Scientist: The target is a helix-turn-helix domain containing protein from Termititenax, possibly just one domain of it: MSDSQELQELCAILAKCCPKLSGEFLRAILTPNELRELCQRWRIIKMLAAGKAQREIAQTLKTSLCKITRGSRELQKKNSPLLQALQIRKQLRSQ

The starting minibinder is: SIENMTLEEAKHFAANAIAVALIPWVYFIPDDDEEESEEAKEARKMANDMLKEAQKALEKAEKQ

Predicted structure:
Amino acid sequence: MSDSQELQELCAILAKCCPKLSGEFLRAILTPNELRELCQRWRIIKMLAAGKAQREIAQTLKTSLCKITRGSRELQKKNSPLLQALQIRKQLRSQ
Amino acid sequence: SIENMTLEEAKHFAANAIAVALIPWVYFIPDDDEEESEEAKEARKMANDMLKEAQKALEKAEKQ
């Protein structure tokens, strides 16, 4: 199967999962370091979207400016998946 | 597939799609501005496709 077909199958399974089971799944397939990095990158994206200064983000999250600058560049790309993700998050949290 | 998701199922799918959307960024080497690998480009495309499907599922489920 192609990677696209594998991802589609994983997405179909995750669509049936409650948040707890989805979290258990991610912890099972990712190393602790990979999971920590994933969560930290998401925190960076959320703080950038909230208008936080990059130095403030680096101090708050105790992470490098390099990772934060990379996150800012990814948010500025046309058709960025991170922008789409933030739009969906806003919809999930709305009112 | 996703056409008949409940709102709860669509929200779970969308939340999981957000987690997957971070994968292309993880493939970047933080200290280099080199072009993306072909694997990273493919992961970005897959993430975009999944997010589009999640958004469609949310919109459809909200009409129910």

Where do they meet?

Colleague: The binder's first helix lies against target residues including L14, A15, L38, W42 and R70. Its second helix reaches target L7, C11 and the stretch from P81 to L92, while its acidic loop sits near target R73. Every structure and effect here is a computed prediction, with no binding measurements behind it.

Scientist: Call the best design so far the template. What comes of swapping the binder's L to R at position 51 and L to V at position 58?

Colleague: That variant ranks worse. In the second helix, L51 rested on target P81, Q84, A85 and I88, and L58 on target Q91 and L92. Charge may suit that largely nonpolar surface poorly, but the variant cannot be placed reliably, and neither swap is isolated.

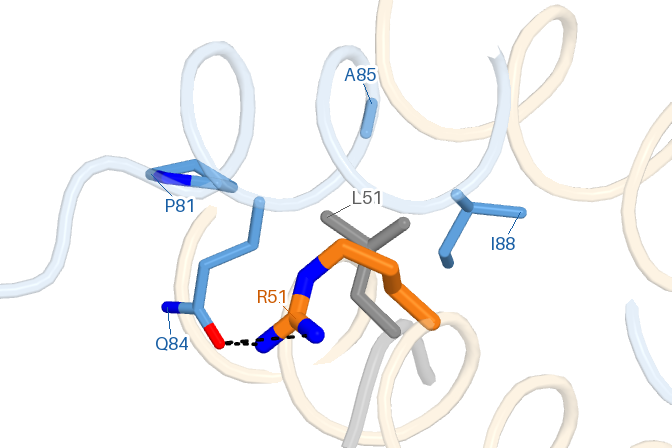
L to R at position 51 beside target P81, Q84, A85 and I88, with the old side chain gray, the new orange and target residues blue. The close-ups each come from a single predicted structure, whose polar contacts are dashed; only those that persist from model to model count as bonds in the text.

Scientist: What about N to V at position 16, W to R at 25 and M to K at 46?

Colleague: The predicted effect is negative. Binder N16 hydrogen-bonded to target S22 and the L14 backbone, W25 nestled among target residues including I45, R70 and L82, and M46 touched target S4 and L7. Losing any of these could matter; the new arrangement is uncertain.

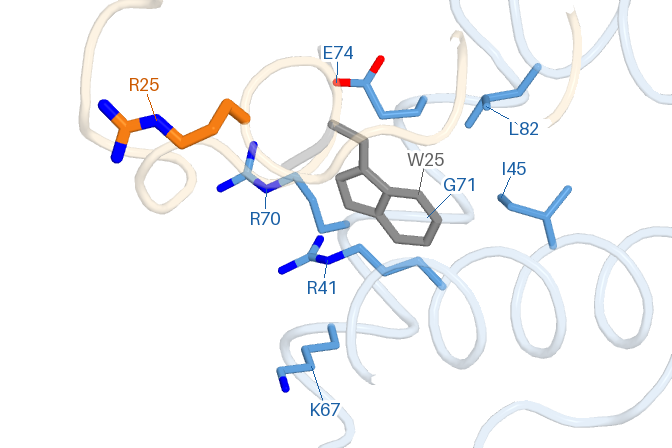
W to R at position 25, overlaid on the earlier design's pose, with target R41, I45, R70 and L82.

Scientist: And A to L at position 19, W to Y at 25 and Y to F at 27?

Colleague: This ranks better and becomes the template. In the first helix, A19 only grazed target L38, whereas L19 reaches target L14 and L26, plausibly filling nonpolar space. Binder Y25 keeps most of tryptophan's neighbors and adds a backbone hydrogen bond with target R70. Position 27 has no steady contact either way. The swaps share the credit.

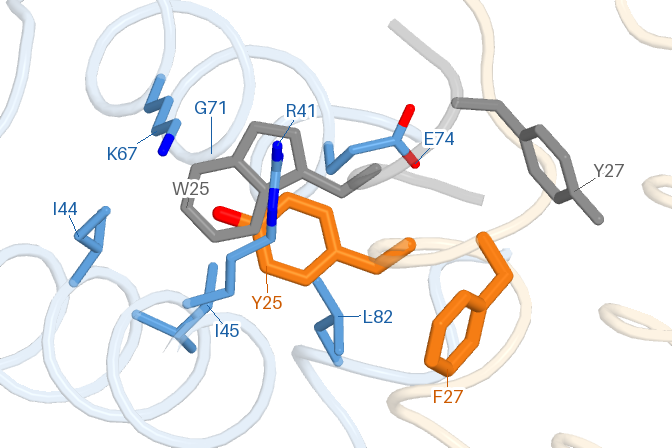
W to Y at position 25 and Y to F at 27, with target R41, I45, E74 and L82.

Scientist: In the loop, D to E at position 32?

Colleague: It is predicted to be harmless, but is not kept. Aspartate only brushed target R73, and the longer glutamate finds no stable partner.

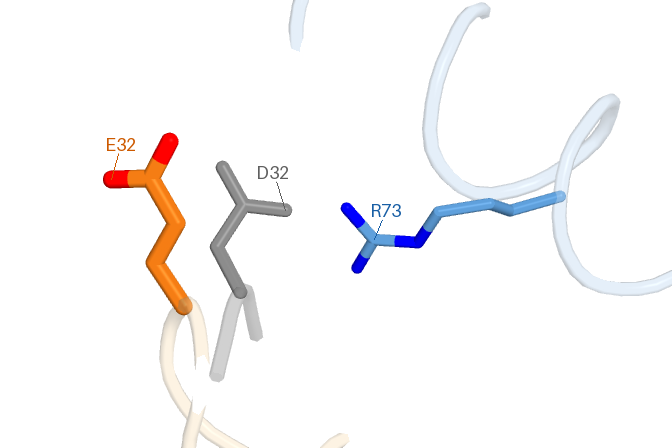
D to E at position 32, with target R73.

Scientist: How does H to D at position 12 fare?

Colleague: It is predicted to be helpful and carries forward. In the first helix, histidine touched target C18 and P19; aspartate keeps only P19. Binder E62 gains contact with target Q95, while binder I29 loses a backbone hydrogen bond to target R70. These contacts don't explain the gain.

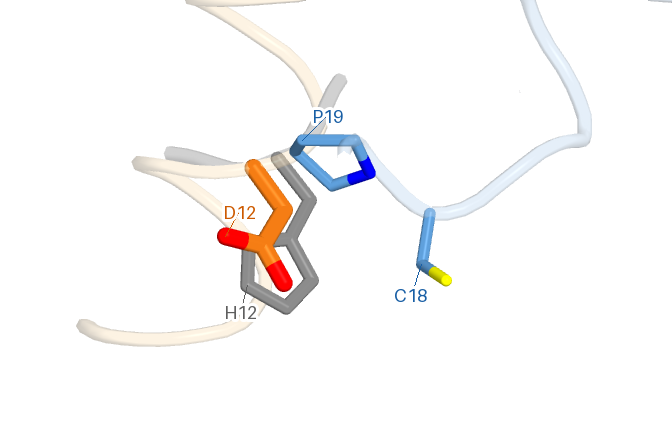
H to D at position 12, with target C18 and P19.

Scientist: Take L to V at position 22, Y to W at 25 and N to S at 48.

Colleague: The ranking hardly moves, so the template stays. Valine still meets target L38 and W42, and tryptophan occupies tyrosine's site. Position 48 trades a hydrogen bond to the target's N79 backbone for one to Q84, perhaps an even exchange.

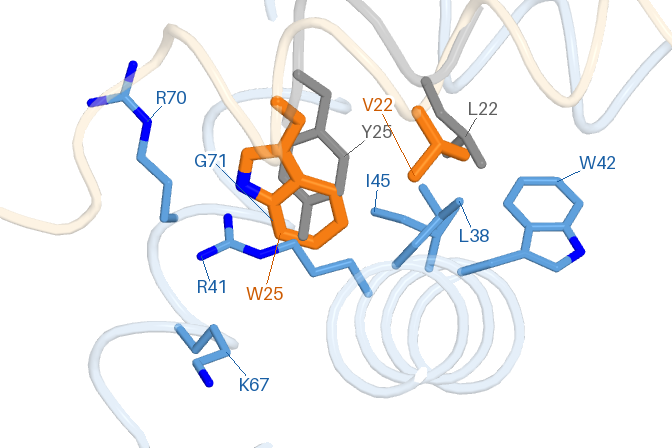
Y to W at position 25 and L to V at 22, with target L38, R41, W42 and R70.

Scientist: What about N to F at position 16 with P to R at 24?

Colleague: That is predicted to bind far worse, with no dependable placement. Binder N16 hydrogen-bonded to target S22 and the backbone of L14 and C17, which a bulky phenyl ring cannot do. That is a plausible cause, though replacing binder P24, which had no steady contact, may contribute.

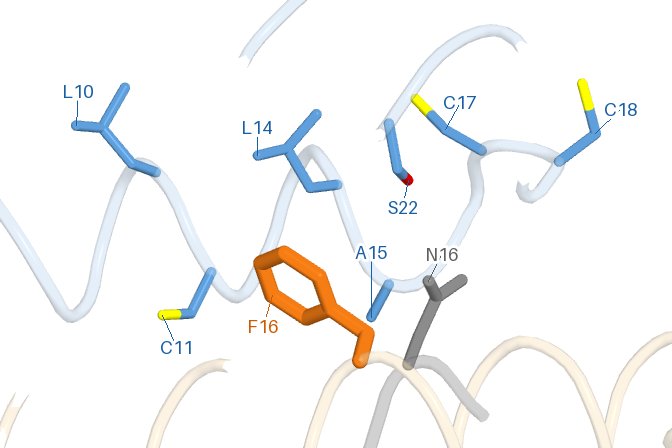
N to F at position 16, with target L14, C17 and S22.

Scientist: And L to F at position 22, E to D at 36 and E to I at 39?

Colleague: The predicted effect is neutral, and none is kept. Binder F22 adds target R41 to its neighbors, and I39 settles against target D3, S4 and L7. In the loop, D36 pairs with target K77 but approaches the like-charged E74, so gains and costs may cancel.

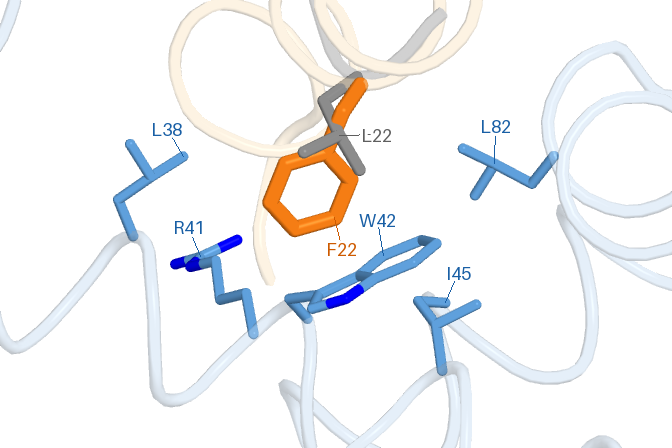
L to F at position 22, with target L38, R41 and W42.

Scientist: K to L at position 52?

Colleague: It ranks about the same and is left out. Either side chain merely skims target Q84 from the second helix, so leucine probably has little to bury.

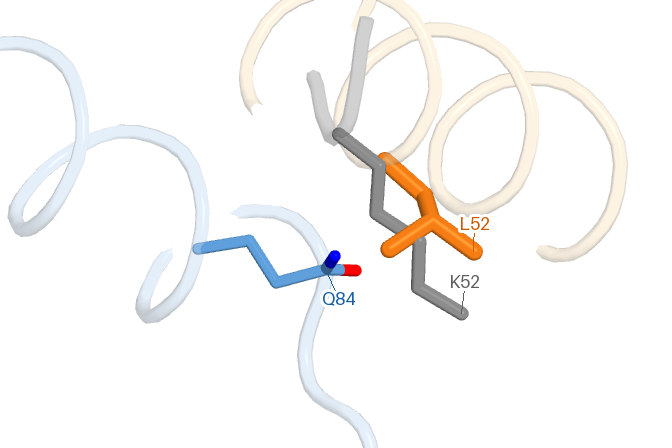
K to L at position 52, with target Q84.

Scientist: What does Y to W at position 25 do alone?

Colleague: It is predicted to be harmless, and tyrosine stays. Tryptophan adds contact with target I44 and a backbone hydrogen bond with target R41, yet either aromatic ring seems sufficient. This hints that the earlier gain came from the swaps accompanying tyrosine.

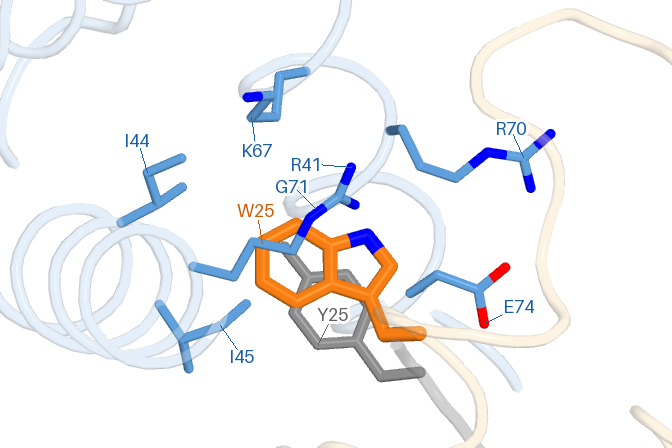
Y to W at position 25, with target R41, I44, I45 and R70.

Scientist: Consider V to I at position 20, L to I at 22 and M to T at 50.

Colleague: The predicted effect is positive, and all three join the template. Binder V20 touched target C11; the larger I20 also covers L14 and A15. Binder I22 retains target L38 and W42, while T50 gives up methionine's contact with target A15. Fuller packing at position 20 is a reasonable explanation, though untested alone.

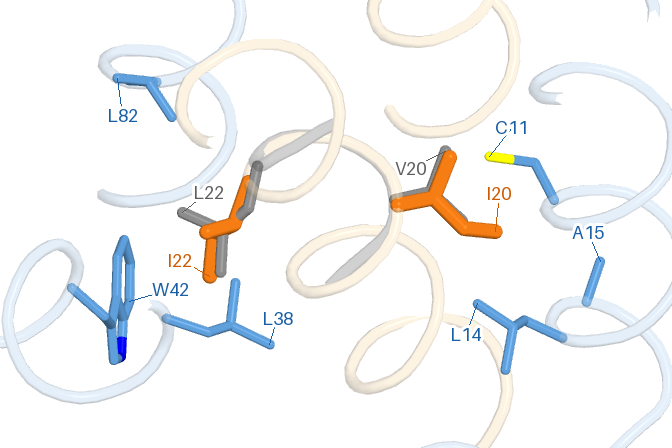
L to I at position 22 and V to I at 20, with target C11, L14, A15, L38 and W42.

Scientist: How about P to L at position 24 and D to S at 32?

Colleague: This variant is predicted to bind far better, and both swaps are kept. Proline touched target L7, while leucine spans L7 and C11. Leucine also restores the backbone hydrogen-bond donor that proline lacks, possibly steadying the first helix, and binder I23 now reaches target L38. Binder S32 has no lasting contact, although removing a loop charge could also matter.

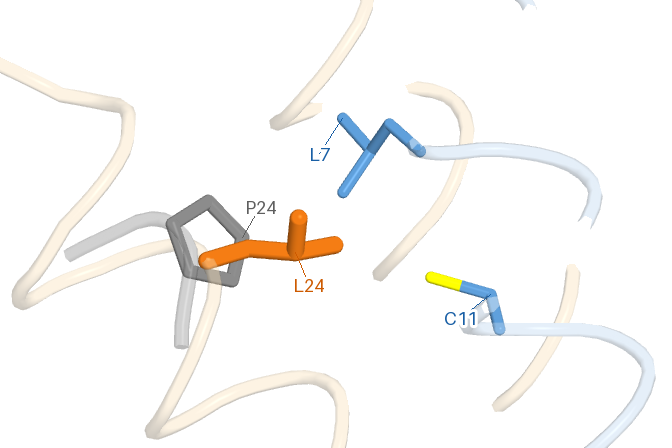
P to L at position 24, with target L7 and C11.

Scientist: Then D to E at position 33, N to T at 48 and E to L at 53?

Colleague: The ranking is essentially unchanged, as is the template. Binder E33 just brushes target R73, and position 53 stays out of steady contact. Threonine loses asparagine's hydrogen bond to the target's N79 backbone without evident cost.

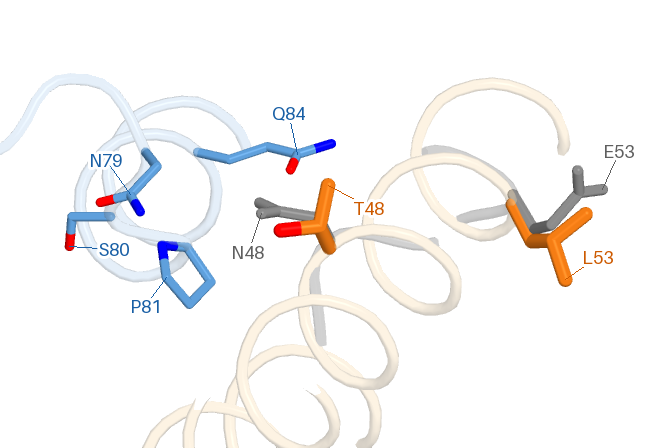
N to T at position 48 and E to L at 53, with target N79, P81 and Q84.

Scientist: What of Y to L at position 25, I to D at 29 and L to T at 51?

Colleague: Together they are predicted to be very harmful. Binder L25 loses the ring's contacts with target I45 and R70, and D29, in the loop, loses the backbone hydrogen bond to R70. Binder T51 hydrogen-bonds to target Q84 but lets go of P81 and A85. New polar contacts apparently cannot replace the lost packing, though no single swap can be blamed.

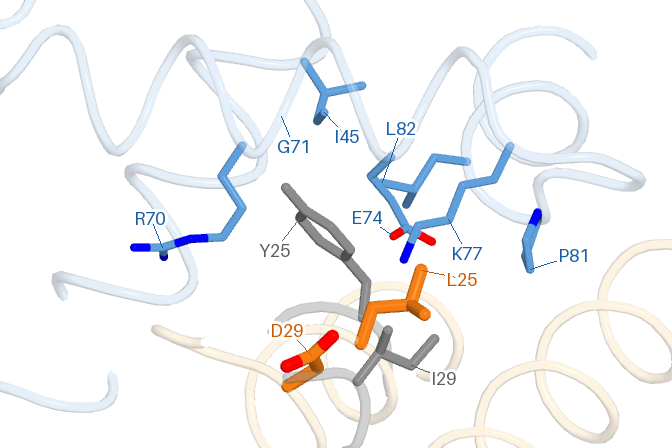
Y to L at position 25 and I to D at 29, with target I45, R70, E74 and L82.

Scientist: And I to W at position 22 with R to M at 44?

Colleague: It ranks worse. Tryptophan extends to target R41, I45 and L82, but binder I23 loses target L38 and binder Y25 loses target I45, suggesting crowding. In the second helix, methionine touches target P81 but forfeits arginine's salt bridge with target E74. Either swap could be responsible.

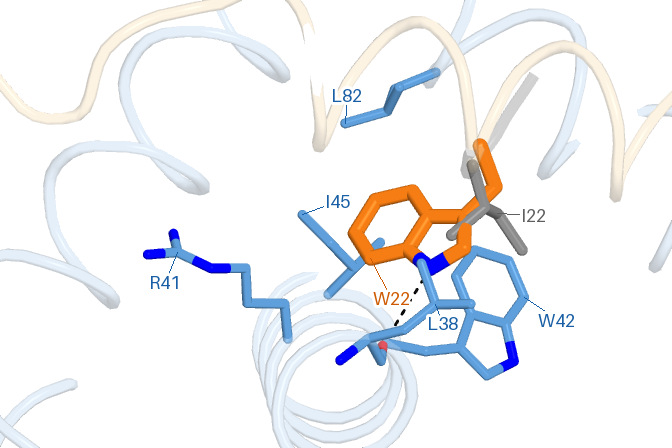
I to W at position 22, with target L38, R41, W42, I45 and L82.

Scientist: N to T at position 48 by itself?

Colleague: That is predicted to be harmless, and asparagine stays. The hydrogen bond to target N79 disappears and contact with target P81 fades, so both seem dispensable at this position.

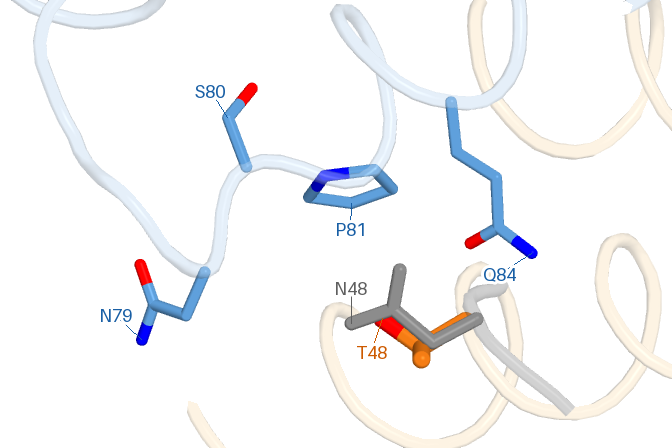
N to T at position 48, with target N79, S80, P81 and Q84.

Scientist: What about A to L at position 14, F to Q at 28 and E to D at 36?

Colleague: The variant ranks far worse, and its placement is unreliable. Binder A14 sat against target L92, F28 against target L7, and E36 paired with target K77. Leucine may overfill a tight spot, or glutamine may sacrifice nonpolar contact. Aspartate at 36 appeared in a neutral variant earlier, making it a less likely cause.

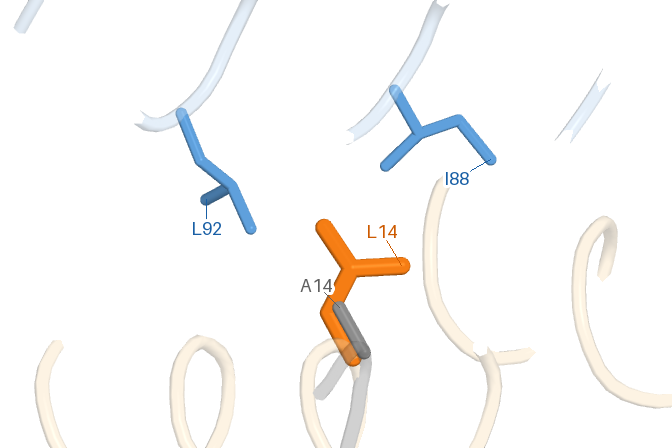
A to L at position 14, with target I88 and L92.

Scientist: Which design comes out best?

Colleague: The one carrying D12, L19, I20, I22, L24, Y25, F27, S32 and T50. It ranks far better than the start, with a confidently predicted interface: SIENMTLEEAKDFAANAILIAIILYVFFIPDSDEEESEEAKEARKMANDTLKEAQKALEKAEKQ

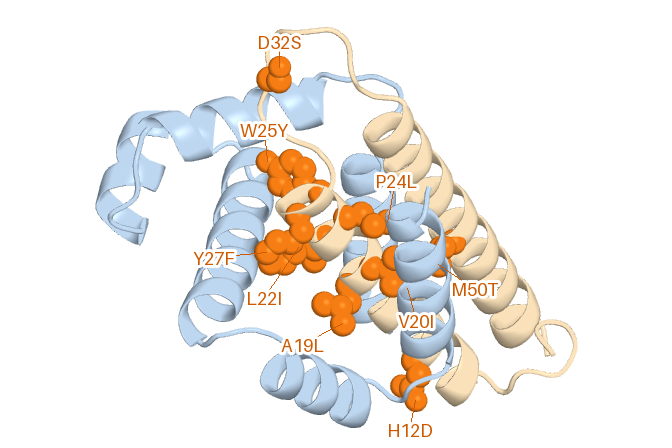
The final complex, with the target pale blue, the binder pale orange and side chains that differ from the start as orange spheres.

Scientist: So what does this target want from a binder?

Colleague: The predictions favor a first helix rich in nonpolar side chains: L19, I20 and L24 against target L7, C11, L14, A15 and L26, and tyrosine or tryptophan at 25 among target I45, R70 and L82. Position 22, facing target L38 and W42, appears to accept L, I, V or F. They also favor keeping the hydrogen-bonding asparagine at 16, a small residue at 14, and leucine at 51 against target P81, A85 and I88. Aspartate is preferred to histidine at 12, for unclear reasons, while positions 32, 48 and 52 tolerate the swaps tried.

The warnings come from combined swaps, so they are tentative: avoid proline at 24, tryptophan at 22, nonaromatic residues at 25, nonpolar ones at 16, and polar or charged ones at 51.